# Mutating an antibody Fv against 7,8-dihydroneopterin aldolase

The target is 7,8-dihydroneopterin aldolase from Legionellales: MDLLIISALCVKTHIGIYEWEQKITQTLEVDIEIATDKRNCQDKIENTLDYDAIAKKVTSYVENNSFALIETVAENIADLIIKSFAISQINICVSKPNAIKNAKNVSIKIFRTC

The starting Fv, with its heavy chain (HC) and light chain (LC) each numbered sequentially: VH: QVQLVQSGAEVKKPGASVKVSCKASGYTSTNLEINWMRQAPGQGLEWMGWIKIGAGVTTYADKFQGRVTFTLDTSISTAYMELSRLRSDDTAVYYCARRDGNYFESLLDYWGQGTLVTVSS VL: DVVMTQSPLSLPVTLGQPASISCRSSQSSDDSGSGEDVHWYLQKPGQSPQLLIYLVSLRASGVPDRFSGSGSGTDFTLKISRVEAEDVGVYYCMQVIQRRGTFGQGTKLEIK

Predicted starting complex, target first:
């Protein structure tokens, strides 16, 4: 199974359950893995996943919205990609740096299928 | 069922201010964005900005910056749009609409019924 | 500021025929980051606007599958595969960039 991987896509949004968090911009990191089959693409862009379009759609959605939970961010990103690009299998990891004083980040990793 | 109910029509003179209310009912989330739009008679929709109910964060369209203020009364789930220094070309129907980044469903899925504001000398 | 230019502004259509409305942004995704936050609304006569399509191509709840959206970059299209009488009204595109919205001028769809 071939994977398209977009690693550490940085998106700036308002994230958190506290009122002060909704008043500041914070950076989330998004890792995206999409199951794909590239054996018949013949070096043509119309026969392959457009990773630039995927990254742009995710970035546009997340940066134009605000969220309480990173679980919601992950769920919505997965559903957006599945519906917009007709994807059958996707892994999403959303990481919030400095969410816990003595942890580097807090992450949610989800797997979704069509 | 989410409903957005707006205050009634208003008639104002040039130079006055108007304050339109938008009450959300049936909504339980504290992380809610209310968008404001207007539509002059026979014209298209124009985006004015938004406010996030829980945090009170605002964004204003450049055209209205300095004349419009969005506020909240969270105790009654009501957003307000105040437009100052009114001109005759501010005559329009003013709409509020819901945007909620925590829901997968589309943004601006629920619109208020509109509030006609007439500015005449 | 972003400008969304709709075409046509007036669209008379025979019942059962297809219709197509285009919307062009003055701002490309390369100039402002992503421009893919584009939505379509229908305002039926005497009603508030209602959402049809969000994020370029996703149908809102309850919207018939004869409505479809597509596009990328600066060019976006709403298509109705077979126009019905209830489709009469004014169609607006809206683009959101850096959490700031811009509506197109509207396209009035009428049955001829």
């Amino acid at each position: 199974m071939d994977l398209l991987i977009i690693s550490a896509l940085c998106v700036k949004t308002h994230i958190g359950i506290y009122e002060w968090e909704q008043k500041i911009t914070q950076t989330l990191e998004v890792d995206i893995e999409i199951a794909t089959d590239k054996r018949n693409c013949q070096d043509k862009i119309e026969n392959t996943l457009d990773y630039d379009a995927i990254a742009k759609k995710v970035t546009s959605y997340v940066e134009n919205n605000s969220f309480a939970l990173i679980e919601t961010v992950a769920e919505n990103i997965a559903d957006l990609i599945i519906k917009s690009f007709a994807i059958s299998q996707i892994n999403i990891c959303v990481s919030k740096p400095n969410a816990i004083k003595n942890a580097k980040n807090v992450s949610i990793k989800i797997f979704r299928t069509c | 069922q989410v409903q957005l109910v707006q205050s009634g029509a208003e008639v104002k003179k040039p130079g006055a201010s108007v304050k339109v209310s938008c009450k959300a009912s049936g909504y339980t989330s504290t992380n809610l964005e209310i968008n404001w739009m207007r539509q002059a008679p026979g014209q298209g929709l124009e985006w004015m900005g938004w406010i996030k109910i829980g945090a009170g964060v605002t964004t204003y369209a450049d055209k209205f910056q300095g004349r419009v203020t969005f506020t909240l009364d969270t105790s009654i789930s009501t957003a307000y749009m105040e437009l100052s220094r009114l001109r005759s070309d501010d005559t329009a129907v003013y709409y509020c609409a819901r945007r909620d980044g925590n829901y997968f469903e589309s943004l601006l899925d629920y619109w208020g019924q509109g509030t006609l504001v007439t500015v005449s000398s | 500021d972003v400008v969304m230019t709709q075409s046509p502004l007036s669209l008379p259509v025979t019942l059962g025929q297809p219709a197509s409305i285009s919307c062009r942004s003055s701002q490309s995704s390369d100039d402002s980051g992503s421009g893919e936050d584009v939505h379509w609304y229908l305002q039926k006569p005497g009603q508030s606007p209602q959402l049809l399509i969000y994020l370029v191509s996703l149908r809102a709840s309850g919207v018939p599958d004869r409505f479809s959206g597509s596009g990328s970059g600066t060019d976006f299209t709403l298509k109705i595969s077979r126009v019905e009488a209830e489709d009469v009204g004014v169609y607006y595109c809206m683009q959101v960039i850096q959490r700031r919205g811009t509506f197109g001028q509207g396209t009035k769809l009428e049955i001829k």

Nothing here is measured in a lab: the structures are predicted, and each outcome rests on the prediction model's score for the interface.

## HC G54L + LC R99S

This mutant is inferior by the score to the starting design, which remains the incumbent. HC G54, in CDR-H2, only grazes target E19. LC R99, in CDR-L3, does much more, hydrogen-bonding to target H14 and lying against target H14 and N64.

The model cannot place the mutant reliably, so its contacts are unknown. Serine lacks arginine's reach, which could explain the decline, but this pair alone cannot separate the two mutations.

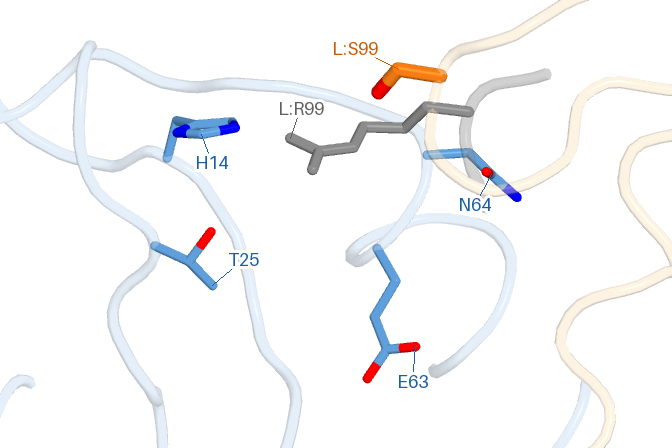
LC R99S near target H14, T25, E63 and N64, with the old side chain gray, the new one orange and target residues blue. The close-ups each come from a single predicted structure, whose polar contacts are dashed; only those that persist from model to model count as bonds in the text.

## HC G101Y + LC D37R

The score also rates this pair inferior, and it is dropped. HC G101, in CDR-H3, skims target F67, T72 and N76. LC D37, in CDR-L1, hydrogen-bonds to target N64 and, through its backbone, to target S60.

No dependable binding mode emerges for the mutant. Both replacements are much larger, and arginine also reverses a charge, so crowding or disrupted hydrogen bonding is plausible.

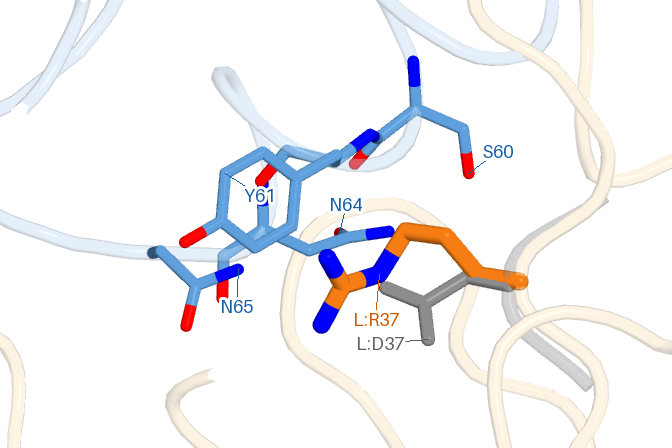
LC D37R, laid onto the incumbent's pose, with target S60, Y61, N64 and N65.

## HC N102L

HC N102L is inferior by the score, so the starting design stays. This CDR-H3 asparagine has only marginal contact with target T72 and N76, yet with leucine the predicted placement becomes uncertain. The contacts do not explain why. Perhaps asparagine helps shape the loop, since it adopts backbone turns that leucine disfavors.

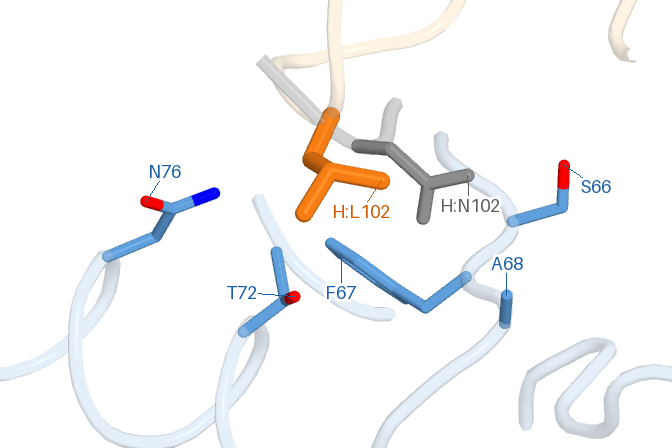
HC N102L, superimposed on the incumbent's pose, with target S66, F67, A68, T72 and N76.

## HC G54L

On its own, HC G54L is far superior by the score and becomes the incumbent. Where glycine hardly reaches target E19, leucine rests against target Q22. Glutamine has a polar tip but a hydrocarbon stem, and leucine probably fills space beside it that glycine leaves empty.

The result also points to LC R99S as the liability in the earlier pair. A useful mutation can be masked by its partner.

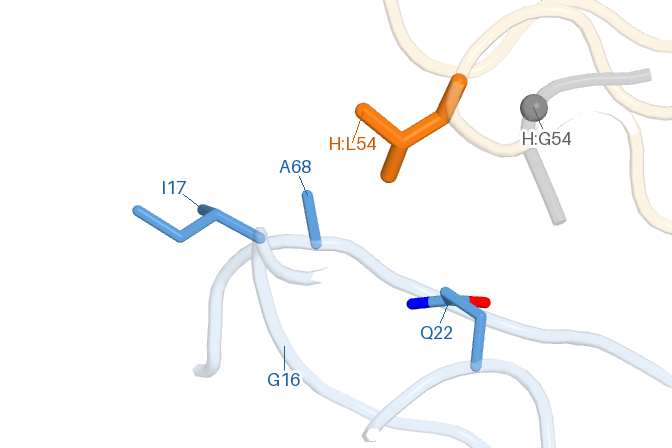
HC G54L with target G16, I17, Q22 and A68.

## HC R99Q + LC L55D

Against the new incumbent, this mutant is far inferior by the score and is discarded. HC R99, in CDR-H3, hydrogen-bonds to target N65, while the backbone of LC L55, in CDR-L2, bonds to target K57.

The modelled complex is too uncertain to show what replaces these contacts. Glutamine removes a positive charge, and aspartate puts a negative one near the hydrophobic side chains of target Y61 and L80. Either could be costly.

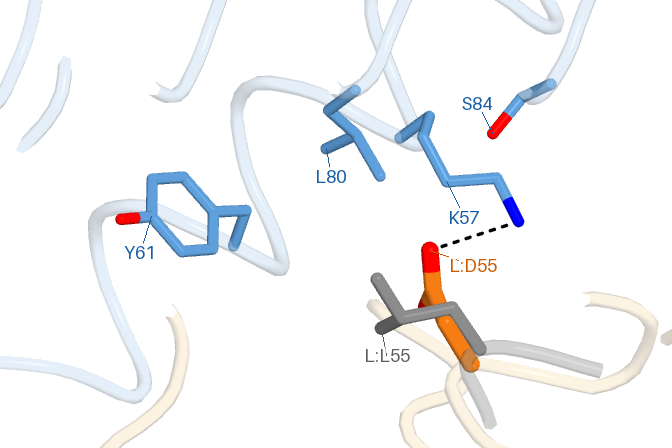
LC L55D with target K57, Y61, L80 and S84.

## LC I97L

LC I97L scores about level with the incumbent and is not kept. Both isomers sit at the edge of contact with target N64, so changing where this CDR-L3 side chain branches seems to matter little. Elsewhere, HC A55 stops touching target Q22, at no evident cost.

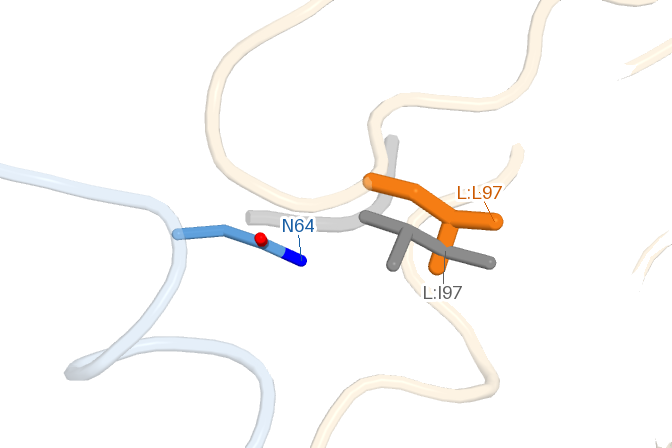
LC I97L beside target N64.

## HC R99K + HC F104I

These two CDR-H3 mutations give a mutant far superior by the score, and both join HC G54L in the incumbent. HC K99 keeps the positive charge but trades arginine's hydrogen bond to target N65 for one to the backbone of target N64. HC I104 retains phenylalanine's packing against target Y61, N76, D79 and L80, while giving up target K83.

Other contacts shift too. LC E36 now meets target S60 and LC L55 meets target Y61. Less favorably, LC D37 loses its hydrogen bond to target N64, and HC E105 approaches the like-charged target D79. The smaller side chains may let the Fv settle better against the target's helices, though neither mutation can be credited separately.

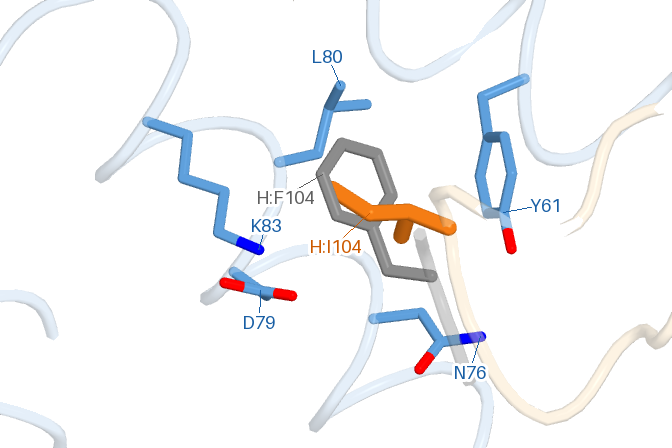
HC F104I with target Y61, N76, D79, L80 and K83.

## LC D37Y

By the score, LC D37Y is far inferior, and the aspartate stays. In the incumbent it lies against target N64, with its backbone bonded to target S60. With tyrosine, the model finds no convincing arrangement of the complex. Since the mutant carrying LC D37R also fares poorly, this position probably has little room for a large side chain, or depends on the acidic group.

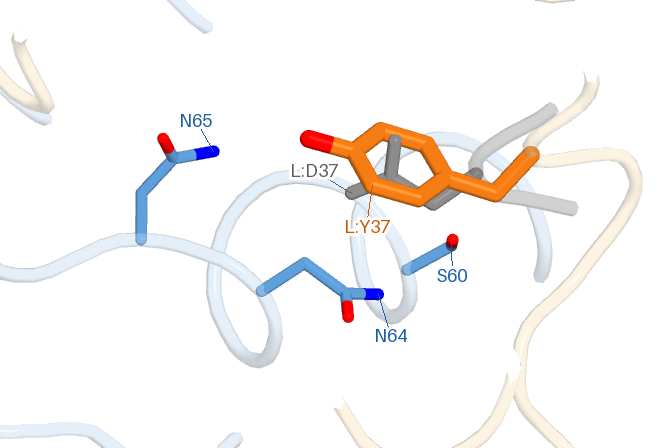
LC D37Y with target S60, N64 and N65.

## HC G101L + LC S34Y

The score is essentially unchanged for this pair, so the incumbent stands. HC L101 keeps glycine's backbone hydrogen bond to target N76 and adds packing against target N65, S66 and F67. In CDR-L1, LC Y34 keeps serine's backbone bond to target N64 and reaches target E63. Extra contact therefore does not guarantee a better prediction.

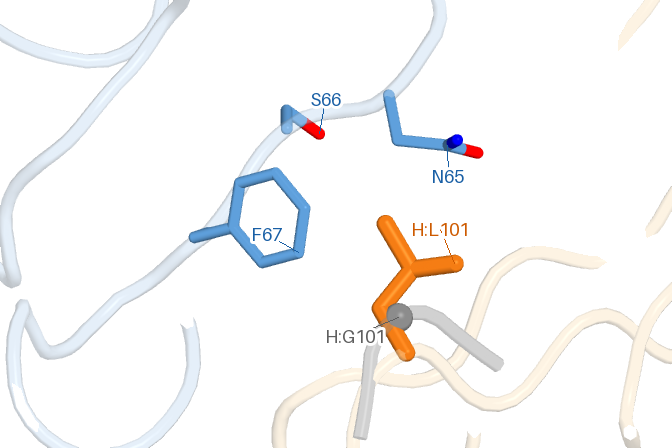
HC G101L with target N65, S66 and F67.

## HC A55D + LC E36I

This combination is far inferior by the score and is set aside. HC A55, in CDR-H2, nestles against target E19 and Q22. LC E36, in CDR-L1, lies along target K56 and S60, with a backbone hydrogen bond to the latter.

The mutant's placement is unreliable, but charge offers a possible explanation at both sites. Aspartate would bring a negative charge next to target E19, and isoleucine removes one from beside the positive target K56.

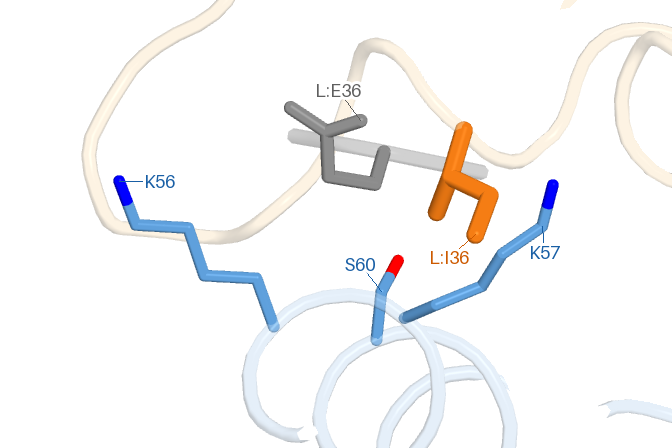
LC E36I with target K56, K57 and S60.

## LC L58Y

LC L58Y proves far inferior by the score, and leucine is retained. Either residue at this CDR-L2 position packs against target K83, so the local contact reveals little.

The differences lie farther away. LC E36 and LC D37 lose their backbone hydrogen bonds to target S60, and LC E36 loses its packing there, although HC L54 gains contact with target A68. The larger ring may shift the Fv enough to loosen CDR-L1.

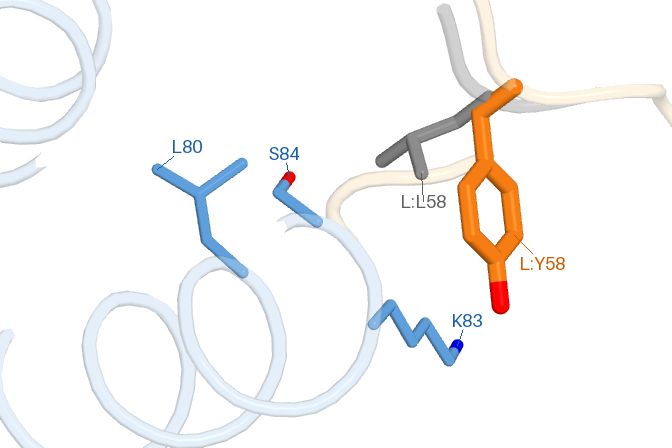
LC L58Y with target L80, K83 and S84.

## HC K52L + HC L107Q

This mutant is superior by the score, and both mutations are carried forward. In CDR-H2, HC K52 hydrogen-bonds to target Q22, whereas HC L52 packs against it. In CDR-H3, HC L107 only brushes target N65, and HC Q107 is similarly peripheral to target Y61 and N65.

Around them, HC L54 gains packing with target A68, LC D37 bonds to target N65, and LC R99 bonds to the backbone of target Q22. In exchange, LC E36 and LC V96 stop packing against target S60 and N64, respectively, and LC R99 loses its backbone bond to target N64. More nonpolar cover around target Q22 would echo HC G54L, but the contribution of HC L107Q cannot be separated.

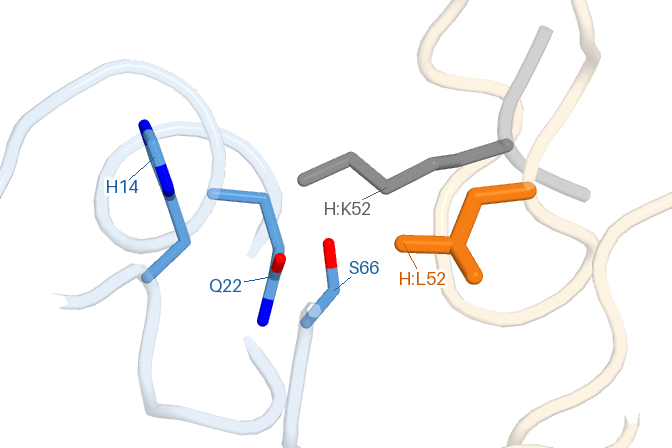
HC K52L with target H14, Q22 and S66.

## HC G101L + LC G33S

The pair roughly ties with the incumbent by the score and is not adopted. HC L101 again preserves the backbone bond to target N76, this time adding contact with target S66. In CDR-L1, LC S33 loses glycine's backbone bonds to target S60 and only skirts target S60 and E63.

HC L52 and LC R99 gain packing with target S66, and LC R99 gains a bond to target Q22. Packing is lost between HC L54 and target A68, HC A55 and target E19, and LC R99 and target N64. These gains and losses may simply cancel.

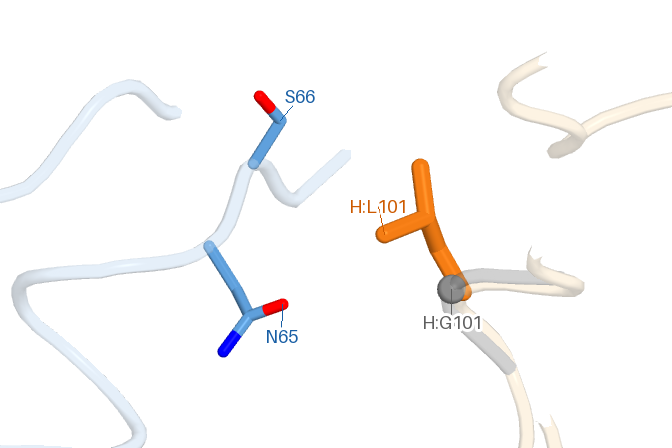
HC G101L with target N65 and S66.

## LC G33D + LC E36D

Neither superior nor inferior by the score, this mutant leaves the incumbent in place. Both aspartates bond through their backbones to target S60, although glycine's backbone-to-backbone link is gone, and LC D36 adds packing with target K56. LC S34 and LC D37 lose their backbone bonds to target S60. CDR-L1 apparently tolerates some rearrangement, so such losses may be only part of the explanation for LC L58Y.

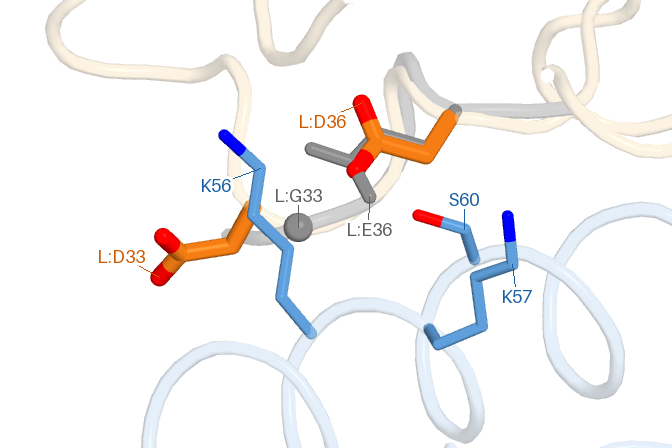
LC G33D + LC E36D with target K56, K57 and S60.

## HC K52L + HC G54L + HC R99K + HC F104I + HC L107Q

The best design overall carries these five mutations and an unchanged LC. It is far superior to the start by the score, and its interface is predicted with confidence.

Its sequence is: VH: QVQLVQSGAEVKKPGASVKVSCKASGYTSTNLEINWMRQAPGQGLEWMGWILILAGVTTYADKFQGRVTFTLDTSISTAYMELSRLRSDDTAVYYCARKDGNYIESQLDYWGQGTLVTVSS VL: DVVMTQSPLSLPVTLGQPASISCRSSQSSDDSGSGEDVHWYLQKPGQSPQLLIYLVSLRASGVPDRFSGSGSGTDFTLKISRVEAEDVGVYYCMQVIQRRGTFGQGTKLEIK

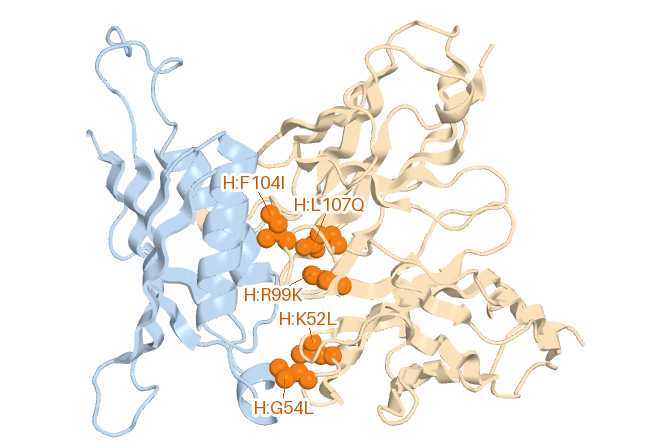
The whole final complex, with the target pale blue, the Fv pale orange and side chains that differ from the start as orange spheres.

## What this target wants from a binder

The predictions favor a nonpolar CDR-H2 around target Q22. Leucine at HC 54, which also reaches target I17 and A68, has the clearest support, with HC L52, A55 and V57 completing the patch. In CDR-H3, they favor lysine at HC 99, bonding near target N64 and N65, together with isoleucine at HC 104 against target Y61, N76, D79 and L80.

On the LC, they favor keeping a long, hydrogen-bonding arginine at LC 99 for target H14 and S66, a compact aspartate at LC 37 for target N64 and N65, and leucines at LC 55 and 58 against target Y61 and K83.

The clearest things to avoid are tyrosine at LC 37 or LC 58 and leucine at HC 102, followed by serine at LC 99. With less certainty, because the evidence comes from pairs, the predictions also discourage acidic residues at HC 55 or LC 55 and loss of the acid at LC 36.